Reading the interface of a minibinder and a PIN-like protein

A phenylalanine projects from a helix beside a strand whose backbone is open to a partner. This is the site on our target, a DUF5615 family PIN-like protein from Bacteroidota, where a 64-residue minibinder is modelled. Every structure and every change in binding here comes from prediction, not measurement.

Target sequence: MKLLFDQNISFRVISKLDTIFHGSGQVKDLGLQNYSDINIWKYAKENNFSIVTFDSDFFDLANLYGHPPKIIWLRTGNRTTQELAELLISKSEVIIDFISNPTNNELACIEIDI

Starting binder: MLSFEEFVEKAVREGKRLDPNILVVSDDEEKIREYVRLSKEDPEIRARAEAMYREYIERERARQ

Predicted starting complex, target first:
Amino acid sequence: MKLLFDQNISFRVISKLDTIFHGSGQVKDLGLQNYSDINIWKYAKENNFSIVTFDSDFFDLANLYGHPPKIIWLRTGNRTTQELAELLISKSEVIIDFISNPTNNELACIEIDI
Amino acid sequence: MLSFEEFVEKAVREGKRLDPNILVVSDDEEKIREYVRLSKEDPEIRARAEAMYREYIERERARQ
């Protein structure tokens, strides 16, 4: 499963996650920085990404339109790139279960407030 | 054996589904207190939390 990191998250997080979240991308690195949130959401849907963001805007889109894509909403405050990678690794089992387990098909969003 | 409130606190820290609309995993004390409150006051969250706690109690009593 692959993650699409919002533009406010450093693309450098991706290489630290390669063994778990292979094929991940970042909005600015993919040239999507001028896309509206709805167009980023549609891109993620079409390309089988789950979105990682600090912003409630993608949570709001998921409430309006459902999933896919799944939304990973970080409420964690300021983190270095290394700290964010470690958080995502430490919660990777919960995140993978959220995305892939059919019992979660009714849920569009996980909130991580660490 | 955990009390109901301790069980809810652990569920929030572990990312167990208490809320039918969003999955929350949190170590934040304010968020944890909010879900303890909701497990008593919100009909949907309370129903889920009580069902989960009943299953926990049954498993613990079977081990004792």

At the start, binder residues L23 to V25 form a short strand that pairs with target residues C109 to D113. Each design is made from, and compared with, the best so far, called the parent.

Problem: Binder E14 grazes target V94, while binder K31 forms a salt bridge with target E111 near the like-charged target R75. Are E14→N and K31→E together predicted to strengthen or weaken binding?

Solution: They are predicted to weaken it, so the parent stays. No reliable pose emerges. Reversing the charge beside target E111 may turn attraction into repulsion, but neither substitution is tested alone.

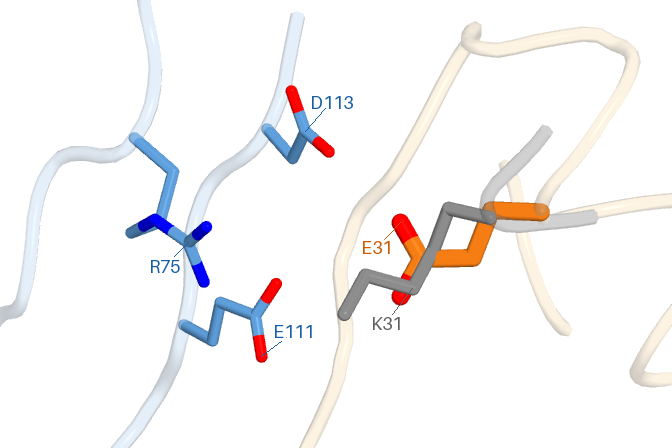
Binder K31→E is shown near target R75, E111 and D113, with the old side chain gray, the new one orange and target residues blue. Throughout, dashed lines are the polar contacts of just the one model drawn; the discussion ignores those that don't recur across predictions.

Problem: Binder V24, in the strand, rests against target E111. Identify the impact of V24→E on binding strength.

Solution: Predicted strength decreases, and valine is kept. The binder's placement becomes uncertain. Glutamate probably repels target E111, and it also suits a strand less well than valine does.

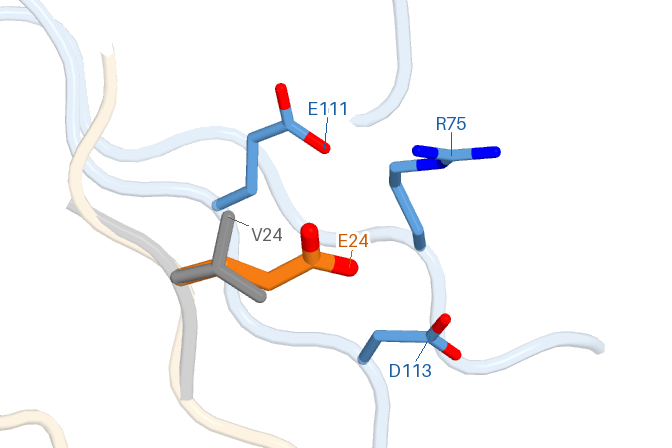
Binder V24→E is shown with target R75, E111 and D113.

Problem: Binder loop residue I22 lies against target F59, C109 and E111, and binder L23 against target F98 and I110. A colleague thinks that I22→S with L23→F binds more poorly than the parent. Is that true?

Solution: No, it is predicted to bind more strongly, and it becomes the parent. Binder S22 only brushes target L107, but F23 keeps the leucine's packing partners and adds target V94 and N104. Binder R13, R17 and S26 gain hydrogen bonds, while K31 loses its salt bridge. The larger ring plausibly fills the space between the target's helix and strand better, though the serine may contribute.

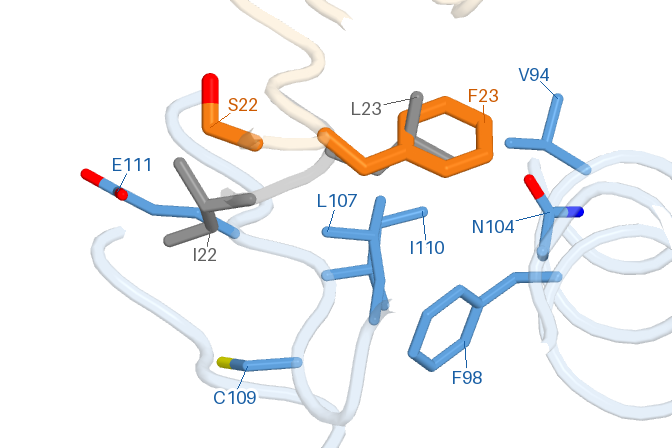
Binder L23→F and I22→S are shown with target V94, F98, N104, L107 and C109 to E111.

Problem: Binder F23 now nestles among target V94, F98, N104 and I110, and binder K31 remains near target R75. What is the verdict on F23→H with K31→E?

Solution: Unfavorable: predicted binding is much weaker, and both are dropped. There is no dependable pose to inspect. Polar histidine likely suits this mostly hydrophobic patch poorly, although K31→E has already appeared in a weaker design.

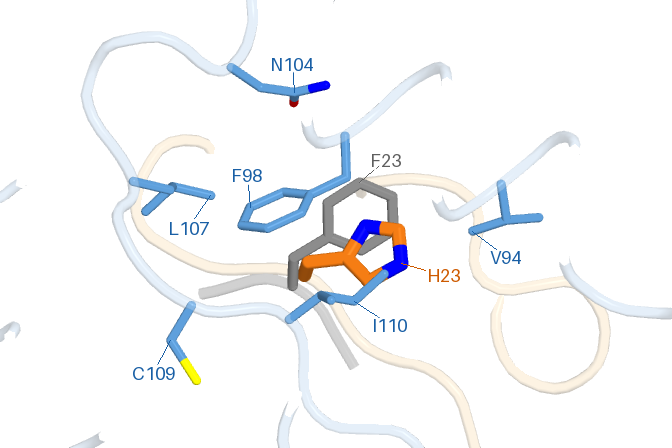
Binder F23→H is laid onto the earlier pose, among target V94, F98, N104 and I110.

Problem: Binder R13, in the first helix, makes a backbone hydrogen bond to target K91, and binder P20 skims target E106 and L107. Label R13→V with P20→A as gain, loss or neutral.

Solution: A large predicted loss, so the parent stands. The complex cannot be modelled with confidence. Valine is a poor helix former and alanine is more flexible than proline, so either could disturb the shape leading into the binder's strand.

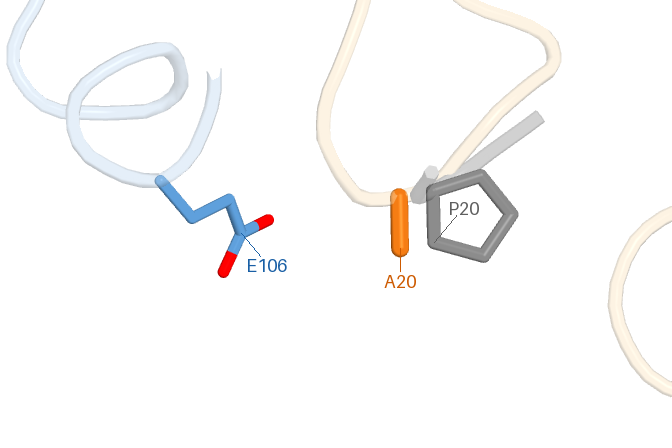
Binder P20→A is laid onto the earlier pose, near target E106.

Problem: Binder R17 hydrogen-bonds to target T103 and N104, forms a salt bridge with target E106 and leans on target L107, which binder S22 also brushes. Describe how R17→S with S22→V binds compared with the parent.

Solution: It is predicted to bind far more weakly and is set aside. No clear pose results. Serine is probably too short for the arginine's contacts, but a branched valine just before the strand could equally be responsible.

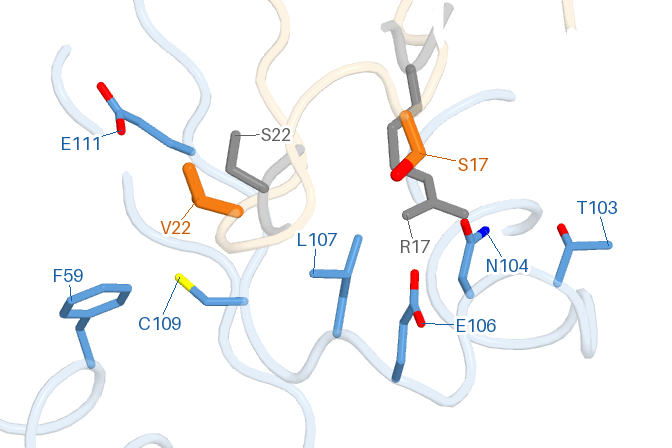
Binder R17→S and S22→V are shown with target F59, T103, N104, E106, L107 and E111.

Problem: Binder F23 sits against target F98 and its neighbours. Binder V25 touches target K91 and I110, and pairs its backbone with target E111 and D113. Should F23→L with V25→T strengthen or weaken binding?

Solution: The pair is predicted to weaken it, and neither is kept. With the pose unresolved, we can only infer that a smaller side chain and a new hydroxyl erode the strand's hydrophobic face.

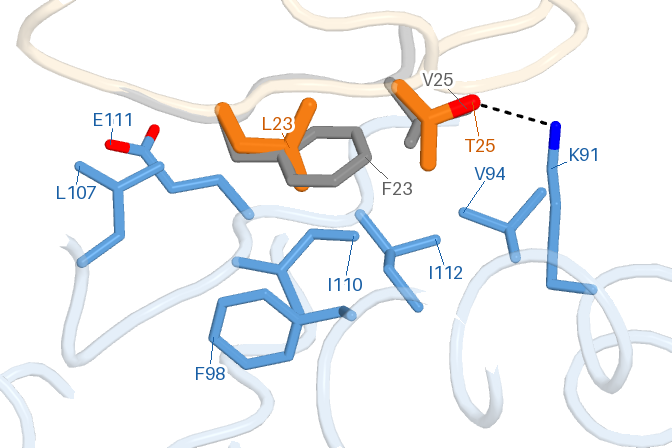
Binder V25→T and F23→L are shown with target K91, V94, F98, I110 and I112.

Problem: Binder R17 still engages target T103, N104, E106 and L107. Identify the impact of R17→F.

Solution: Predicted binding strength increases greatly, giving a new parent. Yet F17 makes no lasting contact with the target. The pose shifts, and binder K16 gains a salt bridge with target D97 and a hydrogen bond to target N104, while binder D19 approaches target E111. Binder R13 and S26 each lose a hydrogen bond, and F23 leaves target V94. The benefit seems indirect, perhaps from a loop that settles differently.

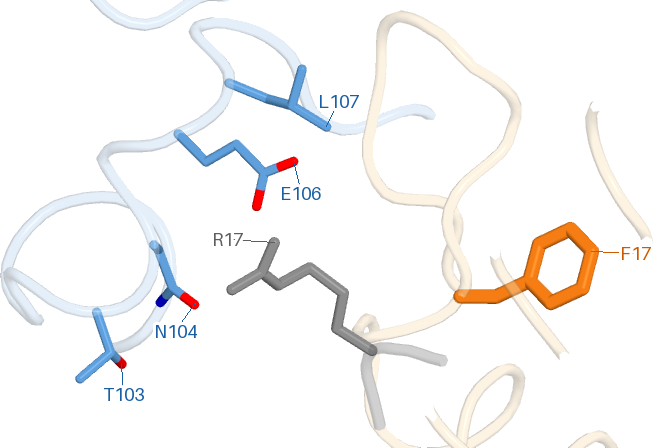
Binder R17→F is shown with target T103, N104, E106 and L107.

Problem: Binder S26, just past the strand, hydrogen-bonds to the backbone of target D113. What is the verdict on S26→D?

Solution: Unfavorable: computed binding is much weaker, so serine stays. No convincing pose is found. Aspartate lacks serine's hydrogen-bond donor and brings negative charge toward target D113, and both changes likely hurt.

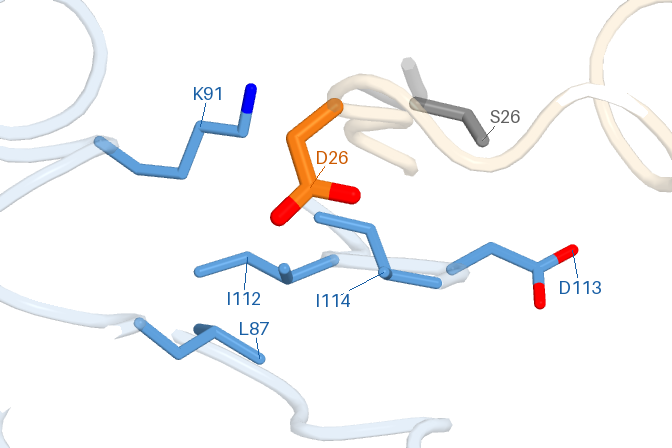
Binder S26→D is laid onto the earlier pose, near target K91, I112, D113 and I114.

Problem: Binder loop residue L18 lightly touches target E106 and L107, while A49, in the binder's third helix, has no stable target contact. Is L18→I with A49→L a gain, a loss or neutral?

Solution: A predicted gain, and both carry forward. Binder I18 now packs against target L107, whereas L49 still has no regular partner on the target. The closer packing is a plausible cause, though L49 might help within the binder's own fold.

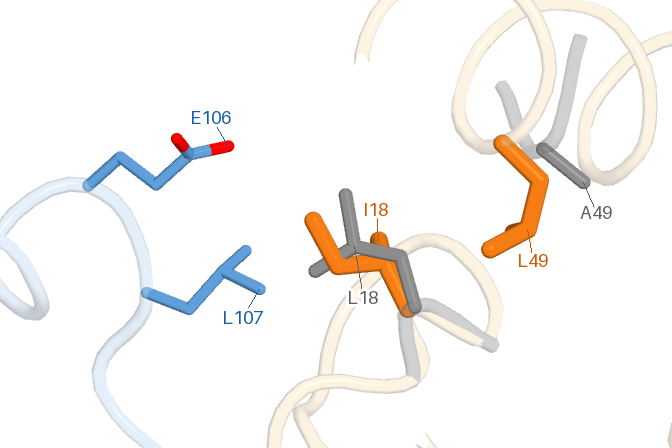
Binder L18→I and A49→L are shown with target E106 and L107.

Problem: Binder I18 rests on target L107, and binder D27 forms a salt bridge with target K91. How does I18→W with D27→E bind compared with the parent?

Solution: It is predicted to bind far more weakly and is discarded. Both new residues keep those contacts, but binder V25 loses its packing against target I110. The larger side chains may nudge the strand out of place, although the contacts hardly explain so large a drop.

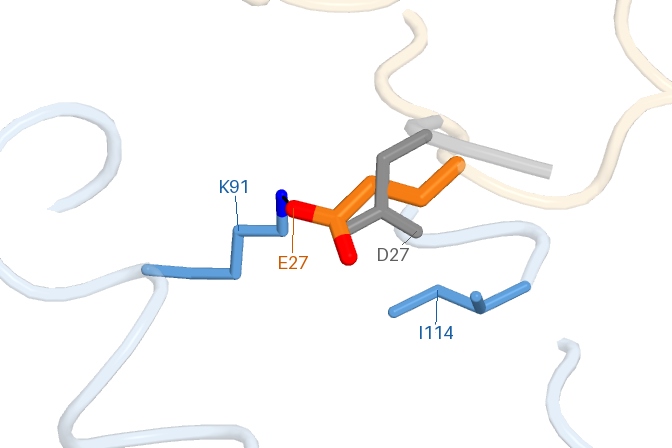
Binder D27→E is shown with target K91 and I114.

Problem: Binder D19 lies in a loop close to target E111, another acidic residue. Is my colleague justified in expecting D19→T to bind more poorly?

Solution: No, modelled binding is stronger, and this becomes the parent. Binder T19 merely grazes target L107, so the improvement probably comes from removing charge repulsion.

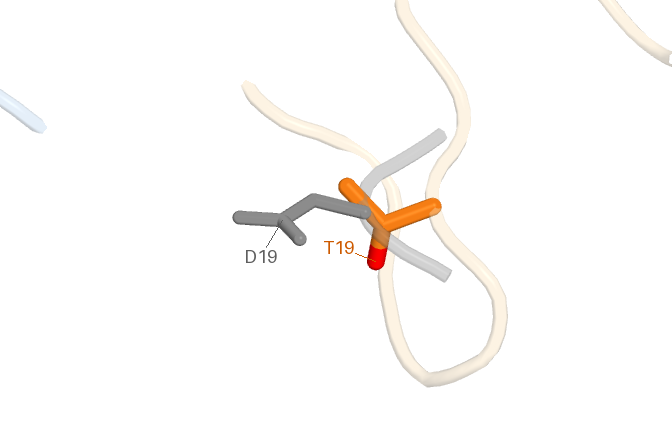
Binder D19→T is shown, with no target residue close enough to draw.

Problem: In the current pose, binder S22 fits against target C109 and E111 and hydrogen-bonds to the latter. Binder D27 pairs with target K91. What is the verdict on S22→G with D27→W?

Solution: Unfavorable: predicted binding falls sharply, and the parent is unchanged. The binder cannot be placed reliably. Glycine removes the hydroxyl and tryptophan removes the charge, so polar anchors at both ends of the strand are probably lost.

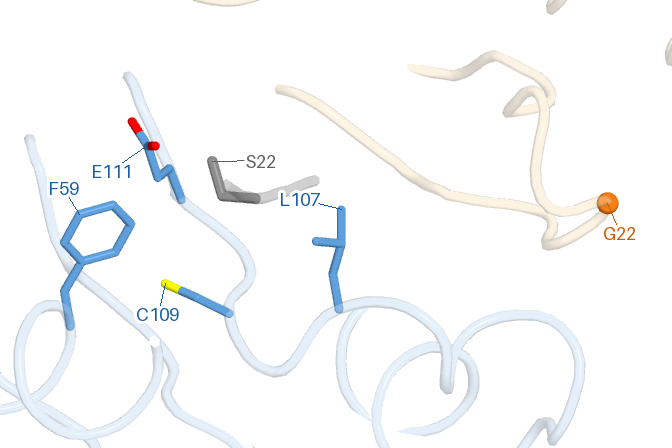
Binder S22→G is laid onto the earlier pose, near target F59, L107, C109 and E111.

Problem: Binder E14 just reaches target V94, and binder F23 lies among target F98, N104, L107 and I110. Label E14→L with F23→Y as gain, loss or neutral.

Solution: Neutral in the prediction, so the parent stays. Binder L14 remains peripheral. Y23 keeps the ring's packing and adds a hydrogen bond to the backbone of target N104, while binder N21 meets target N63. Either ring seems to fit, and the new bond may only repay the cost of taking the hydroxyl out of water.

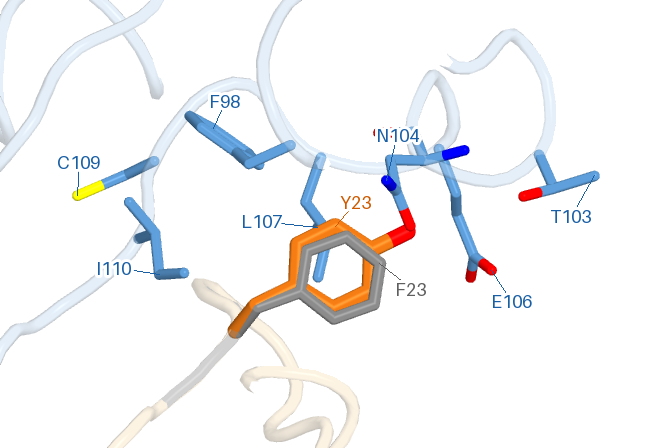
Binder F23→Y is shown with target F98, N104, L107 and I110.

Problem: Besides packing its ring there, binder F23 pairs its backbone with target C109 and E111. Describe how F23→V binds compared with the parent.

Solution: It is predicted to bind more weakly, so phenylalanine remains. Binder V23 keeps the backbone pairing and touches target F98 and I110, but no longer reaches target N104 or L107. Binder K16 also loses its hydrogen bond to target N104. Valine apparently underfills the site, and new contacts between binder N21 and target N63 do not compensate.

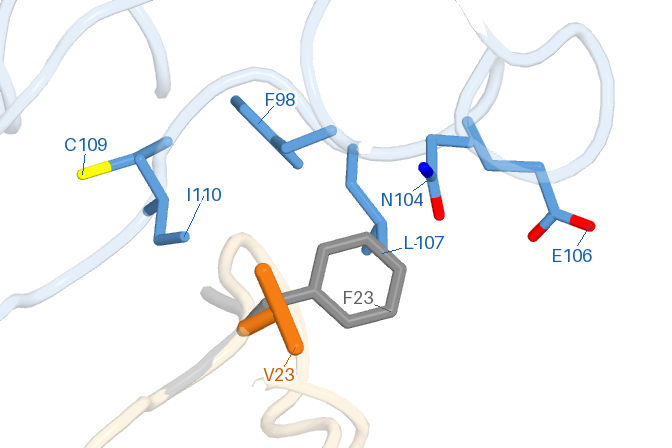
Binder F23→V is shown with target F98, N104, L107 and I110.

Problem: Binder R48, in the third helix, forms a salt bridge with target E106. Identify the impact of R48→L.

Solution: Predicted strength is essentially unaffected, and the parent is retained. The bridge disappears, and binder N21 gains packing against target N63. The bridge may be worth little, as is common when water competes for surface charges.

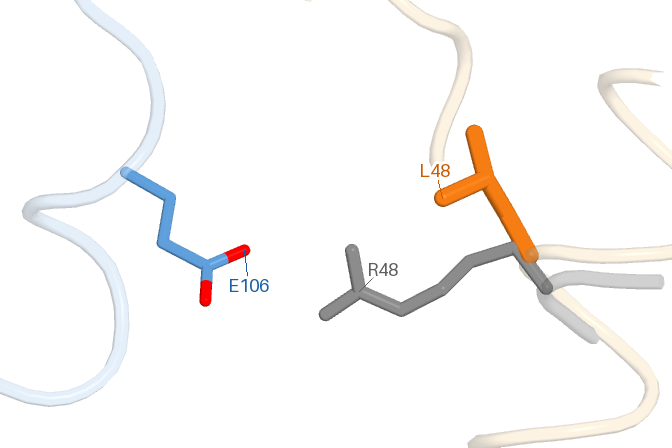
Binder R48→L is shown with target E106.

Problem: Binder E14 brushes target V94, and binder S22 tucks against target C109 and E111. My colleague suspects that E14→Y with S22→W binds more poorly. Do you agree?

Solution: Yes, it is predicted to bind far more poorly and goes no further. No trustworthy pose appears. Tryptophan probably crowds the serine's space and forfeits its hydrogen bond, though an effect of the tyrosine cannot be excluded.

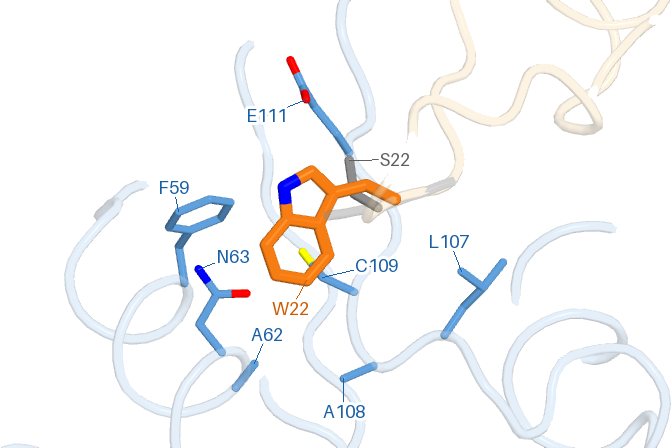
Binder S22→W is shown with target F59, N63, L107, C109 and E111.

Problem: Binder G15 makes glancing contact with target V94 and I110, and binder S26 bonds to the backbone of target D113. What is the verdict on G15→M with S26→T?

Solution: Unfavorable: expected binding is much weaker, and both are rejected. The pose is again uncertain. Methionine may not fit where glycine turns the loop, or threonine's methyl group may disturb the hydrogen bond.

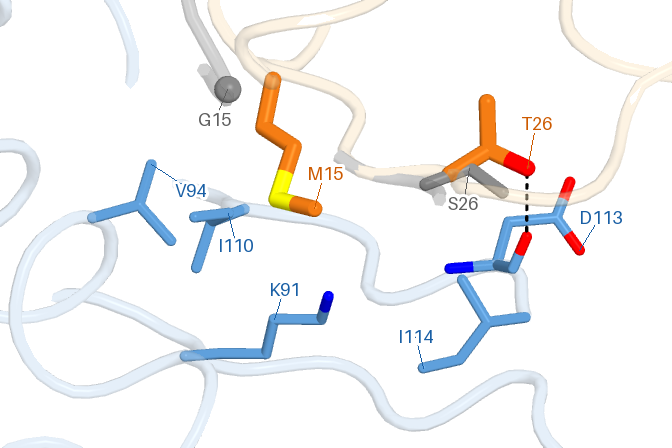
Binder S26→T and G15→M are shown with target K91, V94, I110, D113 and I114.

The best design overall carries R17→F, L18→I, D19→T, I22→S, L23→F and A49→L. It is predicted to bind far better than the starting binder, with a confidently modelled interface.

Final binder: MLSFEEFVEKAVREGKFITPNSFVVSDDEEKIREYVRLSKEDPEIRARLEAMYREYIERERARQ

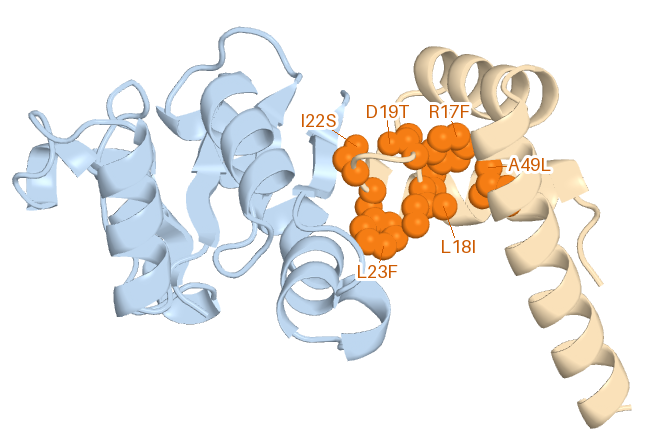
The final complex is shown with the target pale blue, the binder pale orange and side chains that differ from the start as orange spheres.

The predictions favor a binder whose positions 23 to 25 pair as a strand with target C109 to D113. Binder position 23 does best with phenylalanine, or apparently tyrosine, reaching target F98, N104, L107 and I110. Valine suits position 24 beside target E111, and position 25 against target V94, I110 and I112. Small serines flank the binder's strand, with S22 bonding to target E111 and S26 to the backbone of target D113.

Around this core, the favored design places binder K16 by target D97 and N104, binder I18 on target L107, binder D27 by target K91, and binder K31 and Y35 by target D113. Binder F17 appears to help indirectly, while the salt bridge from R48 seems dispensable.

The predictions argue most directly against acidic residues at binder positions 19, 24 and 26, near target E111 and D113, and against shrinking the ring at binder position 23. Paired substitutions suggest, less firmly, avoiding bulk at binder positions 15, 18, 22 and 27, histidine at 23, threonine at 25 and negative charge at 31.